The target is Mini-ribonuclease 3 from Heliobacteriaceae, or possibly one domain of it.

Target sequence: MEKRDEPVEPGRTLMGGDWKDWRGSVPAELPSPLALAYLGDAVYELWVRRTLIEVGVVKVAQLHKQAVEIVRAASQVALLRRIEPFLDDEEKEWVRRGRNADSGRSPRSTDVATYRLSTGFECLVGYWSLARPERLPFLREQLALWLDKRENERGCGSNTLPGMKEMEPK

The starting design is a 70-residue minibinder: NEAVDQIYADEAYMREVYEDRAQHRFNLLVGANPGDKEVEAVARGLFAADLATMEIYLGQFLDQSLSDLQ

This is the structural model for those sequences.
């Protein structure tokens, strides 16, 4: 019995790309804004889950519930608005490019402007990941502060998650 | 009861968000590679995998949340 093998194309053994050097200068070869947003979606989810675990959220039900609330488009835009005063002109430009590249075909639970701006935020995170990884500690710090504020705004006492006050900025 | 009702309301909310995120990732990948049929086929597979993962996560949420009420 002979299985039908698919033709081997250039790049299939390299996972579809030429990616030999990840040592990261800020290259003129950054991918498109939507490709950066695609990367940024994964990087942001990683940082959200890490931050939740680091501040002590370890039960799986709470990890899922809290991560969902933090990664949704409206929450990404809320975080972006908090950090926007601290962005330089190049970072703001990547937000604008990601927003403008998005067609605005929003999921049914998010309006078009919010959806497009959340793509801009993910484009920024993707840009940081590839070109300015030293900025990722800033994202972690702001995410932790935002989580602390969000917890207080939910109308309960002023409890701060135990680990948040002991997190060290870079 | 109210606690059980809240758990299922949370699950429905989480499901909506997970589905929106899966669609978003599909749109990003296809949009970054316009006209590429192989990418579109991969994106459809990834979308299906995202929905399968969602069902696992929601099951874990329900199982633990309902068990904690006991």
């Amino acid at each position: 019995m002979e299985k039908r093998d698919e033709p081997v194309e250039p790049g299939r053994t390299l996972m579809g790309g030429d990616w030999k050097d990840w040592r990261g200068s800020v290259p003129a070869e950054l991918p498109s804004p939507l490709a950066l947003a695609y990367l940024g979606d994964a990087v942001y989810e990683l940082w959200v889950r890490r931050t939740l675990i680091e501040v002590g959220v370890v039960k799986v039900a709470q990890l899922h519930k809290q991560a969902v609330e933090i990664v949704r488009a409206a929450s990404q835009v809320a975080l972006l608005r908090r950090i926007e005063p601290f962005l330089d002109d190049e970072e703001k430009e990547w937000v604008r490019r990601g927003r403008n590249a998005d067609s605005g075909r929003s999921p049914r639970s998010t309006d078009v402007a919010t959806y497009r701006l959340s793509t801009g935020f993910e484009c920024l995170v993707g840009y940081w990941s590839l070109a300015r990884p030293e900025r990722l500690p800033f994202l972690r710090e702001q995410l932790a502060l935002w989580l602390d504020k969000r917890e207080n705004e939910r109308g309960c006492g002023s409890n701060t998650l135990p680990g948040m006050k002991e997190m060290e900025p870079k | 009861n109210e606690a059980v009702d809240q758990i299922y309301a949370d699950e429905a909310y989480m499901r909506e968000v997970y589905e929106d995120r899966a669609q978003h990732r599909f749109n990003l990948l296809v949009g970054a590679n316009p006209g590429d049929k192989e990418v579109e086929a991969v994106a459809r597979g990834l979308f299906a995998a995202d929905l399968a993962t969602m069902e696992i996560y929601l099951g874990q949420f329900l199982d633990q949340s309902l068990s904690d009420l006991q």

The site on the target includes an acidic patch (Asp41, Glu45, Glu122), nonpolar surfaces around Tyr38 and Val68, a stretch bearing Lys59, His64 and Lys65, and a loop around Pro107. Two binder helices lie against it. All structures and effects on binding here are computed predictions, not measured results.

Each candidate changes binder residues in the running best, which is initially the starting design.

Q: Is binding preserved with glutamine in place of Met14 and phenylalanine in place of Tyr18?

A: No, predicted binding is greatly reduced. Met14 rests against target His64, Lys65 and Val68, and Tyr18 also touches that valine. The candidate cannot be placed reliably, so poorer nonpolar packing by glutamine is only a guess.

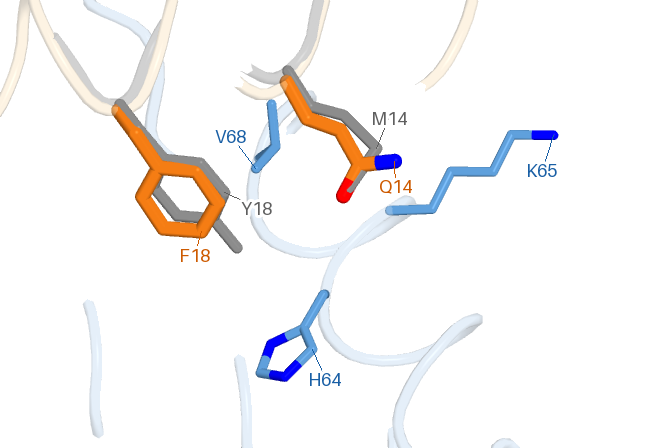
Glutamine and phenylalanine in place of Met14 and Tyr18 near target His64, Lys65 and Val68, with old side chains gray, new ones orange and target residues blue. Here and below, any dashes link polar atoms that lie close in one sampled model; the text goes by what most predictions agree on, which may be fewer bonds.

Q: Would glutamate in place of Asp20 and isoleucine in place of Thr53 be preferred over the running best?

A: No, the running best is predicted to bind far better. Asp20 touches target Pro107 and hydrogen-bonds to target Ser109, while Thr53 has no lasting contact. No dependable complex emerges; perhaps the longer glutamate fits the loop poorly.

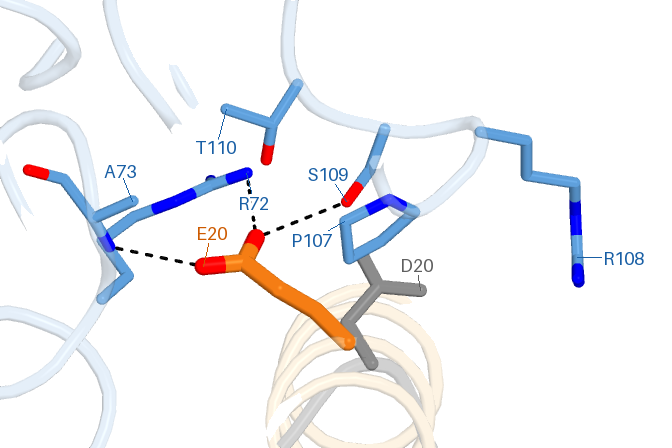
Glutamate in place of Asp20, near target Arg72, Pro107 and Ser109.

Q: Do arginine in place of Tyr18, valine in place of Asp20 and methionine in place of Gln64 weaken or strengthen the grip?

A: They sharply weaken the predicted grip. Arg18 gains a salt bridge to target Glu45 but sits near the likewise positive target Arg49. Val20 and Met64 lose hydrogen bonds to target Ser109 and the target's Val60–Ala61 backbone, respectively, which their nonpolar side chains are ill suited to make.

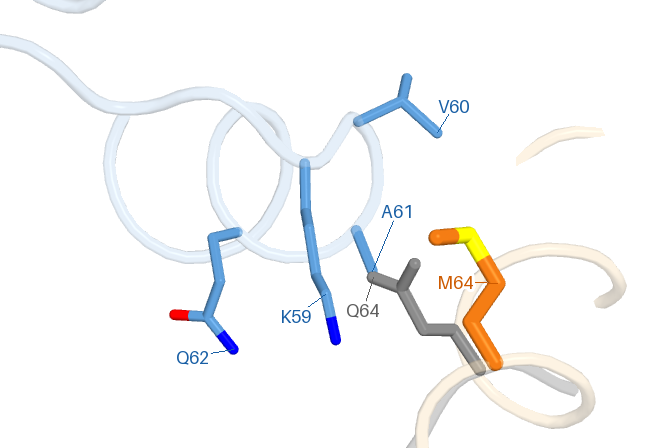
Methionine in place of Gln64, near target Lys59, Val60 and Ala61.

Q: With leucine in place of His24, valine in place of Asn27 and tyrosine in place of Ala32, how well does the design bind?

A: Much less well, the prediction suggests. His24 hydrogen-bonds to target Tyr115 and Glu122, and Asn27 to that tyrosine and the target's Arg105 backbone. Ala32 nestles against target Leu34 and Ala35. The new arrangement is uncertain, but lost hydrogen bonds and crowding are plausible causes.

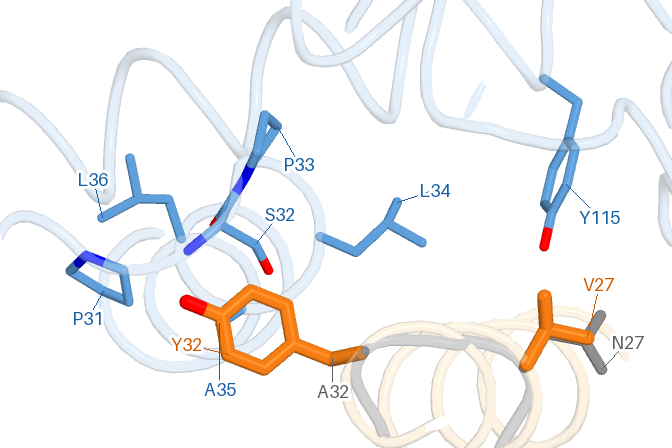
Tyrosine and valine in place of Ala32 and Asn27, overlaid on the earlier design's pose near target Leu34, Ala35 and Tyr115.

Q: Should aspartate in place of Glu19 and phenylalanine in place of Gln60 go into affinity maturation?

A: No, they are predicted to undermine binding severely. The shorter Asp19 loses the salt bridge to target Arg108. Phe60 lies against target Val60 and Ala61 but gives up the hydrogen bond to target His64, and binder Gln64 loses its bond to the target's Val60 backbone.

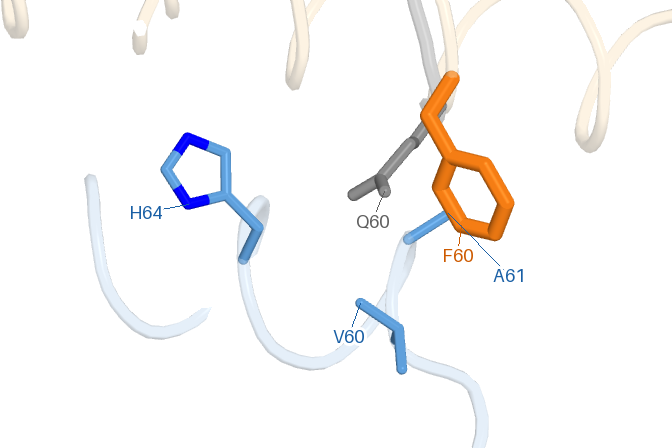
Phenylalanine in place of Gln60, near target Val60, Ala61 and His64.

Q: Is complex formation favored or disfavored by isoleucine in place of Asp10 and valine in place of Leu28?

A: Strongly disfavored, as computed. Asp10 pairs with target Lys65, and Leu28 covers target Ala37 and Tyr38. Isoleucine has no charge and valine has less reach, though no trustworthy structure shows which matters.

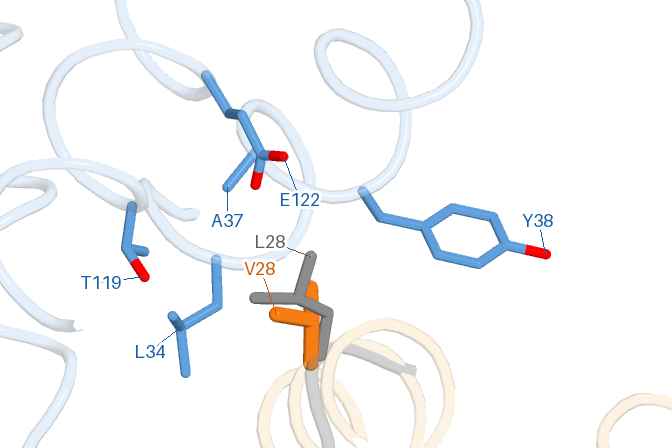
Valine in place of Leu28, near target Leu34, Ala37 and Tyr38.

Q: Is binding preserved with alanine in place of Asp20, tyrosine in place of Arg21 and isoleucine in place of Gly31?

A: No, it is expected to fall steeply. Arg21 forms salt bridges with target Asp41 and Glu122, Asp20 holds the target loop, and Gly31 grazes target Leu34. The new contacts are unresolved, but removing a positive charge from the acidic patch may be costly.

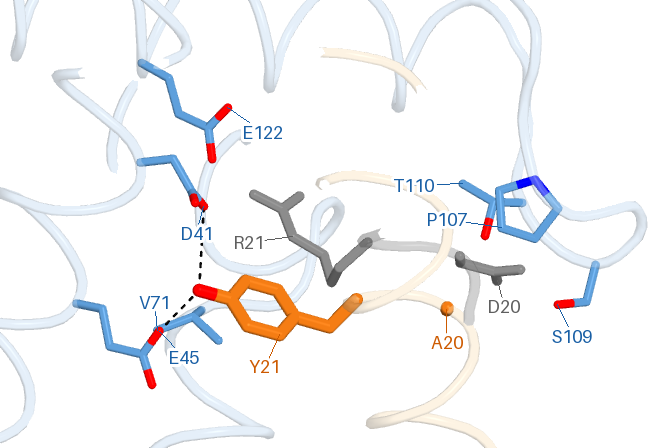
Tyrosine and alanine in place of Arg21 and Asp20, near target Asp41, Ser109 and Glu122.

Q: Would lysine in place of Arg21 and aspartate in place of Tyr57 be preferred over the running best?

A: Yes, this candidate is predicted to bind far better and becomes the running best. Lys21 keeps the salt bridges to target Asp41 and Glu122, and now touches target Val71 and hydrogen-bonds to its backbone. Asp57, like the tyrosine, contacts target His64, and its charge may suit that lysine-bearing stretch. Neither change can be credited alone.

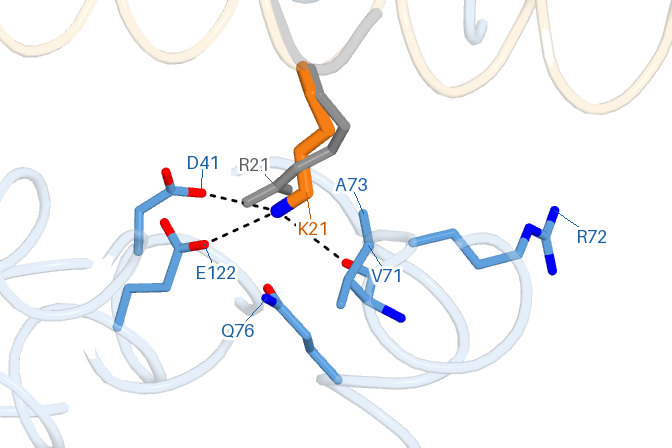
Lysine in place of Arg21, near target Asp41, Val71 and Glu122.

Q: Do tyrosine in place of Asn27 and leucine in place of Asp57 weaken or strengthen the grip?

A: They greatly weaken the modelled grip. Tyr27 leans on target Arg105 but lacks asparagine's hydrogen bonds to that residue's backbone and target Tyr115. Leu57 still touches target His64, while binder Lys21 loses its backbone bond. Packing seems a poor substitute for these polar links.

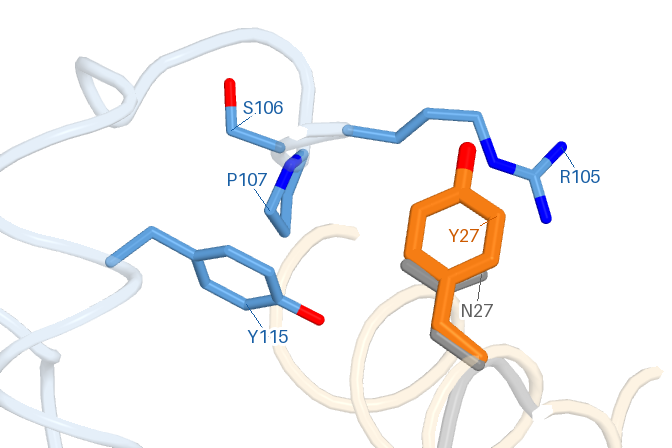
Tyrosine in place of Asn27, near target Arg105 and Tyr115.

Q: With isoleucine in place of Lys21, serine in place of Asp57 and phenylalanine in place of Gln60, how well does the design bind?

A: It is expected to bind far less well. No clear binding position is found. Isoleucine cannot reproduce lysine's salt bridges to the acidic patch, and the other changes alter both Asp57's packing and Gln60's hydrogen bonding potential beside target His64.

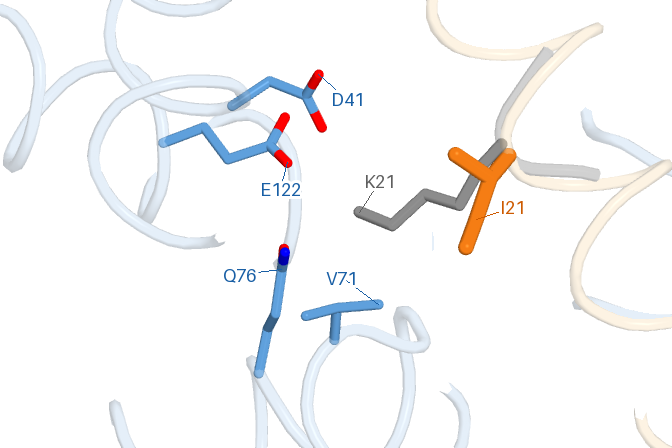
Isoleucine in place of Lys21, near target Asp41, Val71 and Glu122.

Q: Should serine in place of Met14 and phenylalanine in place of Gly31 be carried forward?

A: No, predicted binding suffers badly. Ser14 gains a hydrogen bond to target His64 but loses contact with target Lys65. Phe31 reaches target Ser103, while binder Ala32, Asp57 and Gln60 all lose packing. The new contacts apparently do not repay the losses.

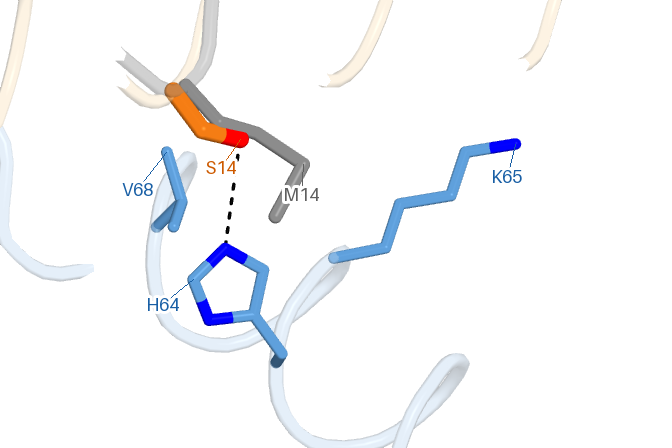
Serine in place of Met14, near target His64, Lys65 and Val68.

Q: Is complex formation favored or disfavored by isoleucine in place of Asn27 and histidine in place of Leu46?

A: Disfavored, in the prediction. Ile27 trades asparagine's hydrogen bonds for packing against target Arg105 and Ser106, and His46 loses a faint contact with target Tyr38. Binder Lys21 also loses its backbone bond, again suggesting that polar links matter.

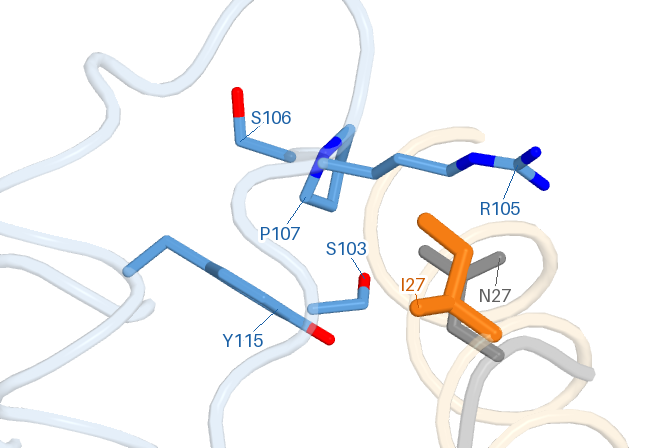
Isoleucine in place of Asn27, near target Arg105, Ser106 and Tyr115.

Q: Is binding preserved with proline in place of Asp10 and arginine in place of Glu19?

A: No, computed binding drops sharply. The original acids pair with target Lys65 and Arg108, respectively. Proline may distort the helix and arginine may repel the loop, but the complex is too uncertain to tell.

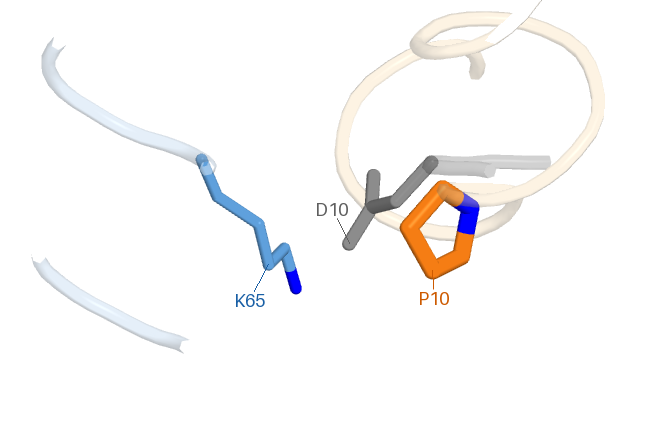
Proline in place of Asp10, near target Lys65.

Q: Would methionine in place of Tyr13, with glutamate in place of both Gln60 and Gln64, be preferred over the running best?

A: Yes, it is predicted to bind better and becomes the running best. Met13 exchanges a hydrogen bond to target Arg72 for packing against target Val68 and Glu69. The glutamates keep the glutamines' contacts, including hydrogen bonds to target His64 and the target's Val60–Ala61 backbone. Either the packing or the negative charge near target lysines could help.

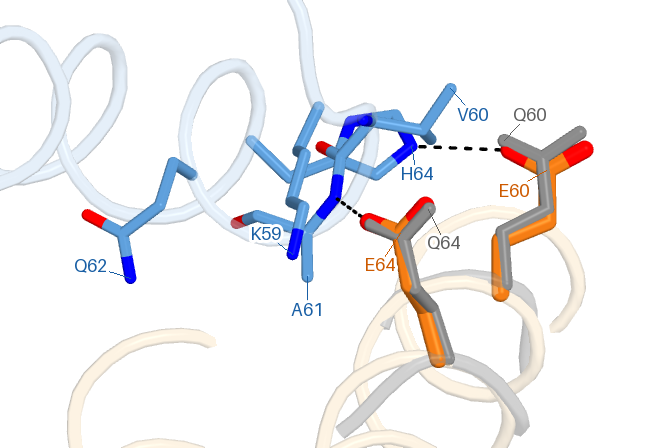
Glutamates in place of Gln60 and Gln64, near target Lys59, Val60, Ala61 and His64.

Q: Do histidine in place of Glu16, leucine in place of Asp57 and tryptophan in place of Glu64 weaken or strengthen the grip?

A: They are predicted to weaken it greatly. His16 and Leu57 only brush target Ser109 and His64, where their predecessors sit snugly. Trp64 touches target Val60 without the backbone hydrogen bonds. Binder Lys21 and Arg25 also lose contacts, suggesting a wider disturbance.

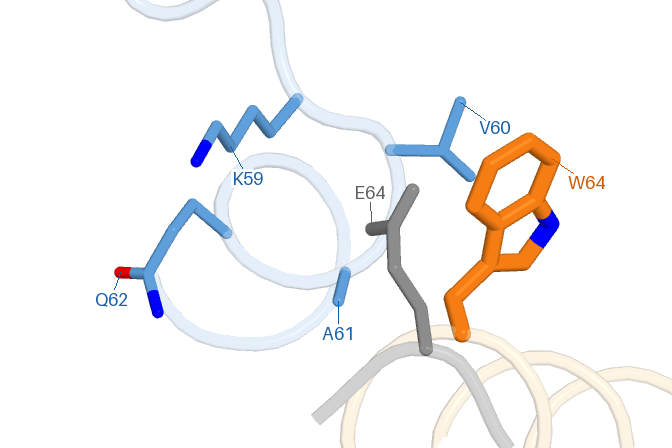
Tryptophan in place of Glu64, near target Lys59, Val60 and Ala61.

Q: With tyrosine in place of Phe61 and leucine in place of Glu64, how well does the design bind?

A: Less well than before, as modelled. Tyr61 retains contact with target Ala61 but not target Lys65. Leu64 meets target Val60, but its side chain cannot hydrogen-bond to the backbone there, a likely part of the cost.

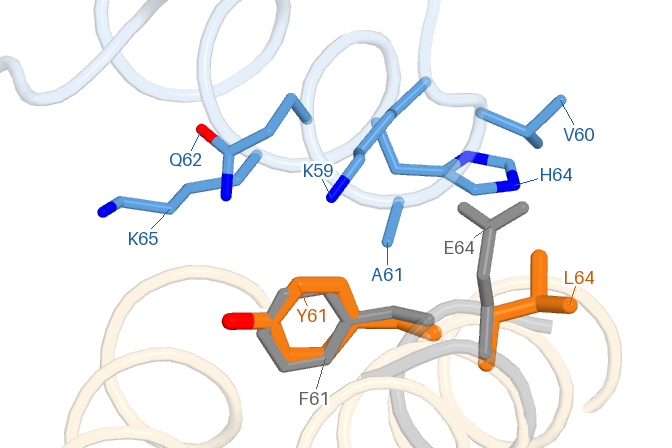
Leucine and tyrosine in place of Glu64 and Phe61, near target Val60, Ala61 and Lys65.

Q: Should glutamate in place of Asp10 and leucine in place of Ala32 go into affinity maturation?

A: No, they are expected to undermine binding heavily. Glu10 keeps the salt bridge to target Lys65, and Leu32 adds contact with target Tyr38, though binder Glu16 loses touch with target Ser109. These contacts do not explain so large a drop.

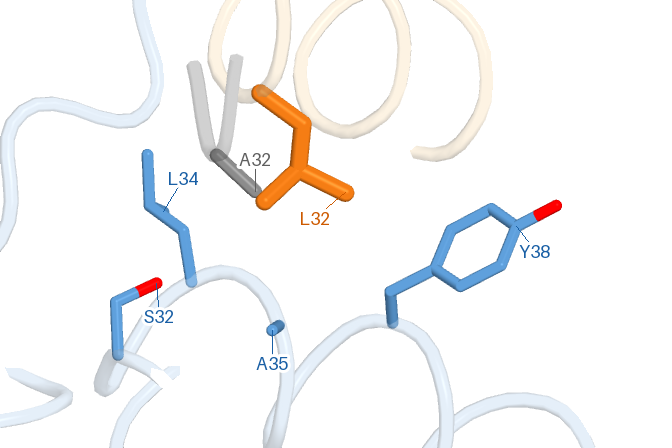
Leucine in place of Ala32, near target Leu34, Ala35 and Tyr38.

Q: Is complex formation favored or disfavored by lysine in place of Asp20 and proline in place of Asp57?

A: It is predicted to be strongly disfavored. No reliable structure results. Lysine reverses the charge at the contact with target Pro107 and Ser109, and proline may bend the helix facing target His64.

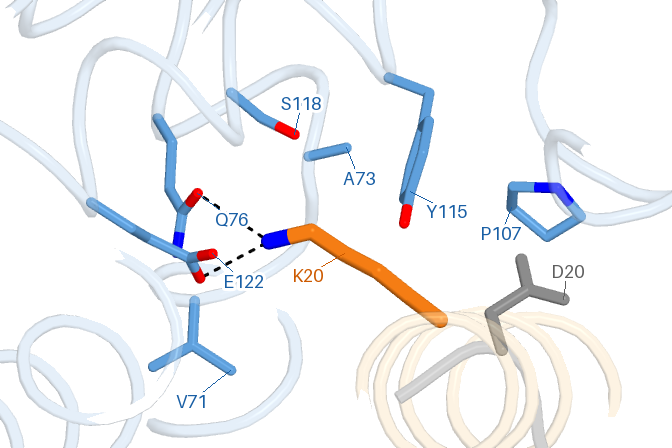
Lysine in place of Asp20, near target Pro107, Tyr115 and Glu122.

Q: Is binding preserved with arginine in place of Lys21, alanine in place of Thr53 and glutamine in place of Glu64?

A: Yes, predicted binding is essentially preserved, and the running best stays. Arg21 keeps lysine's salt bridges and backbone bond, Gln64 keeps glutamate's hydrogen bonds, and position 53 still has no stable contact. This hints that the earlier gains do not depend on Lys21 or Glu64 specifically.

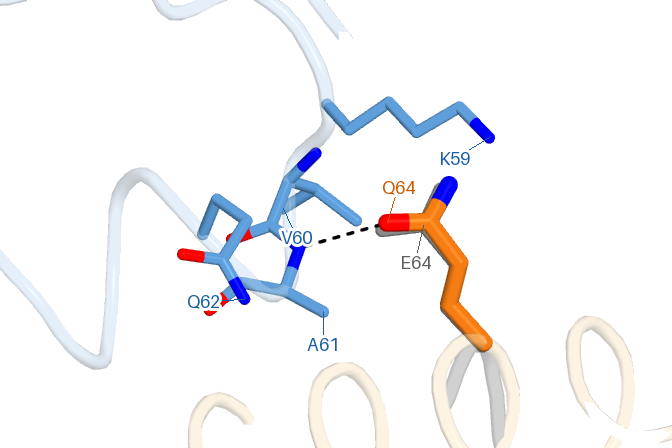
Glutamine in place of Glu64, near target Lys59, Val60 and Ala61.

The best design overall carries Met13, Lys21, Asp57, Glu60 and Glu64, and is predicted to bind far better than the start, with a confidently modelled interface.

Final sequence: NEAVDQIYADEAMMREVYEDKAQHRFNLLVGANPGDKEVEAVARGLFAADLATMEIDLGEFLDESLSDLQ

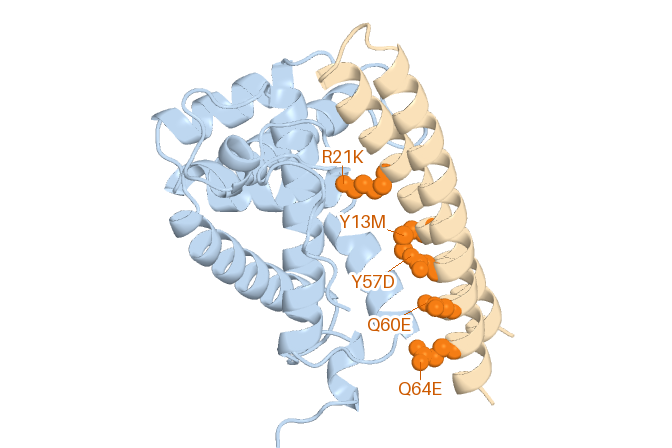
The final complex, with the target pale blue, the binder pale orange and side chains that differ from the start as orange spheres.

Because every candidate combines changes, preferences at single positions are inferences. On the binder's first helix, the predictions favor lysine or arginine at 21, alongside His24 and Arg25, facing the acidic patch. They favor the short hydrogen-bonding Asp20 and Asn27 at the loop, and Asp10 opposite target Lys65. Binder Met13, Met14, Val17 and Tyr18 cover target Val68, while binder Leu28, Leu29 and a small Ala32 meet the target surface from Leu34 to Tyr38.

On the second helix, the predictions favor Asp57 and Phe61, with glutamate or glutamine at 60 and 64 to hydrogen-bond to target His64 and the nearby backbone. They argue against nonpolar or aromatic replacements at these polar anchors, added bulk at binder positions 31 and 32, charge reversals facing the loop, and proline within either helix.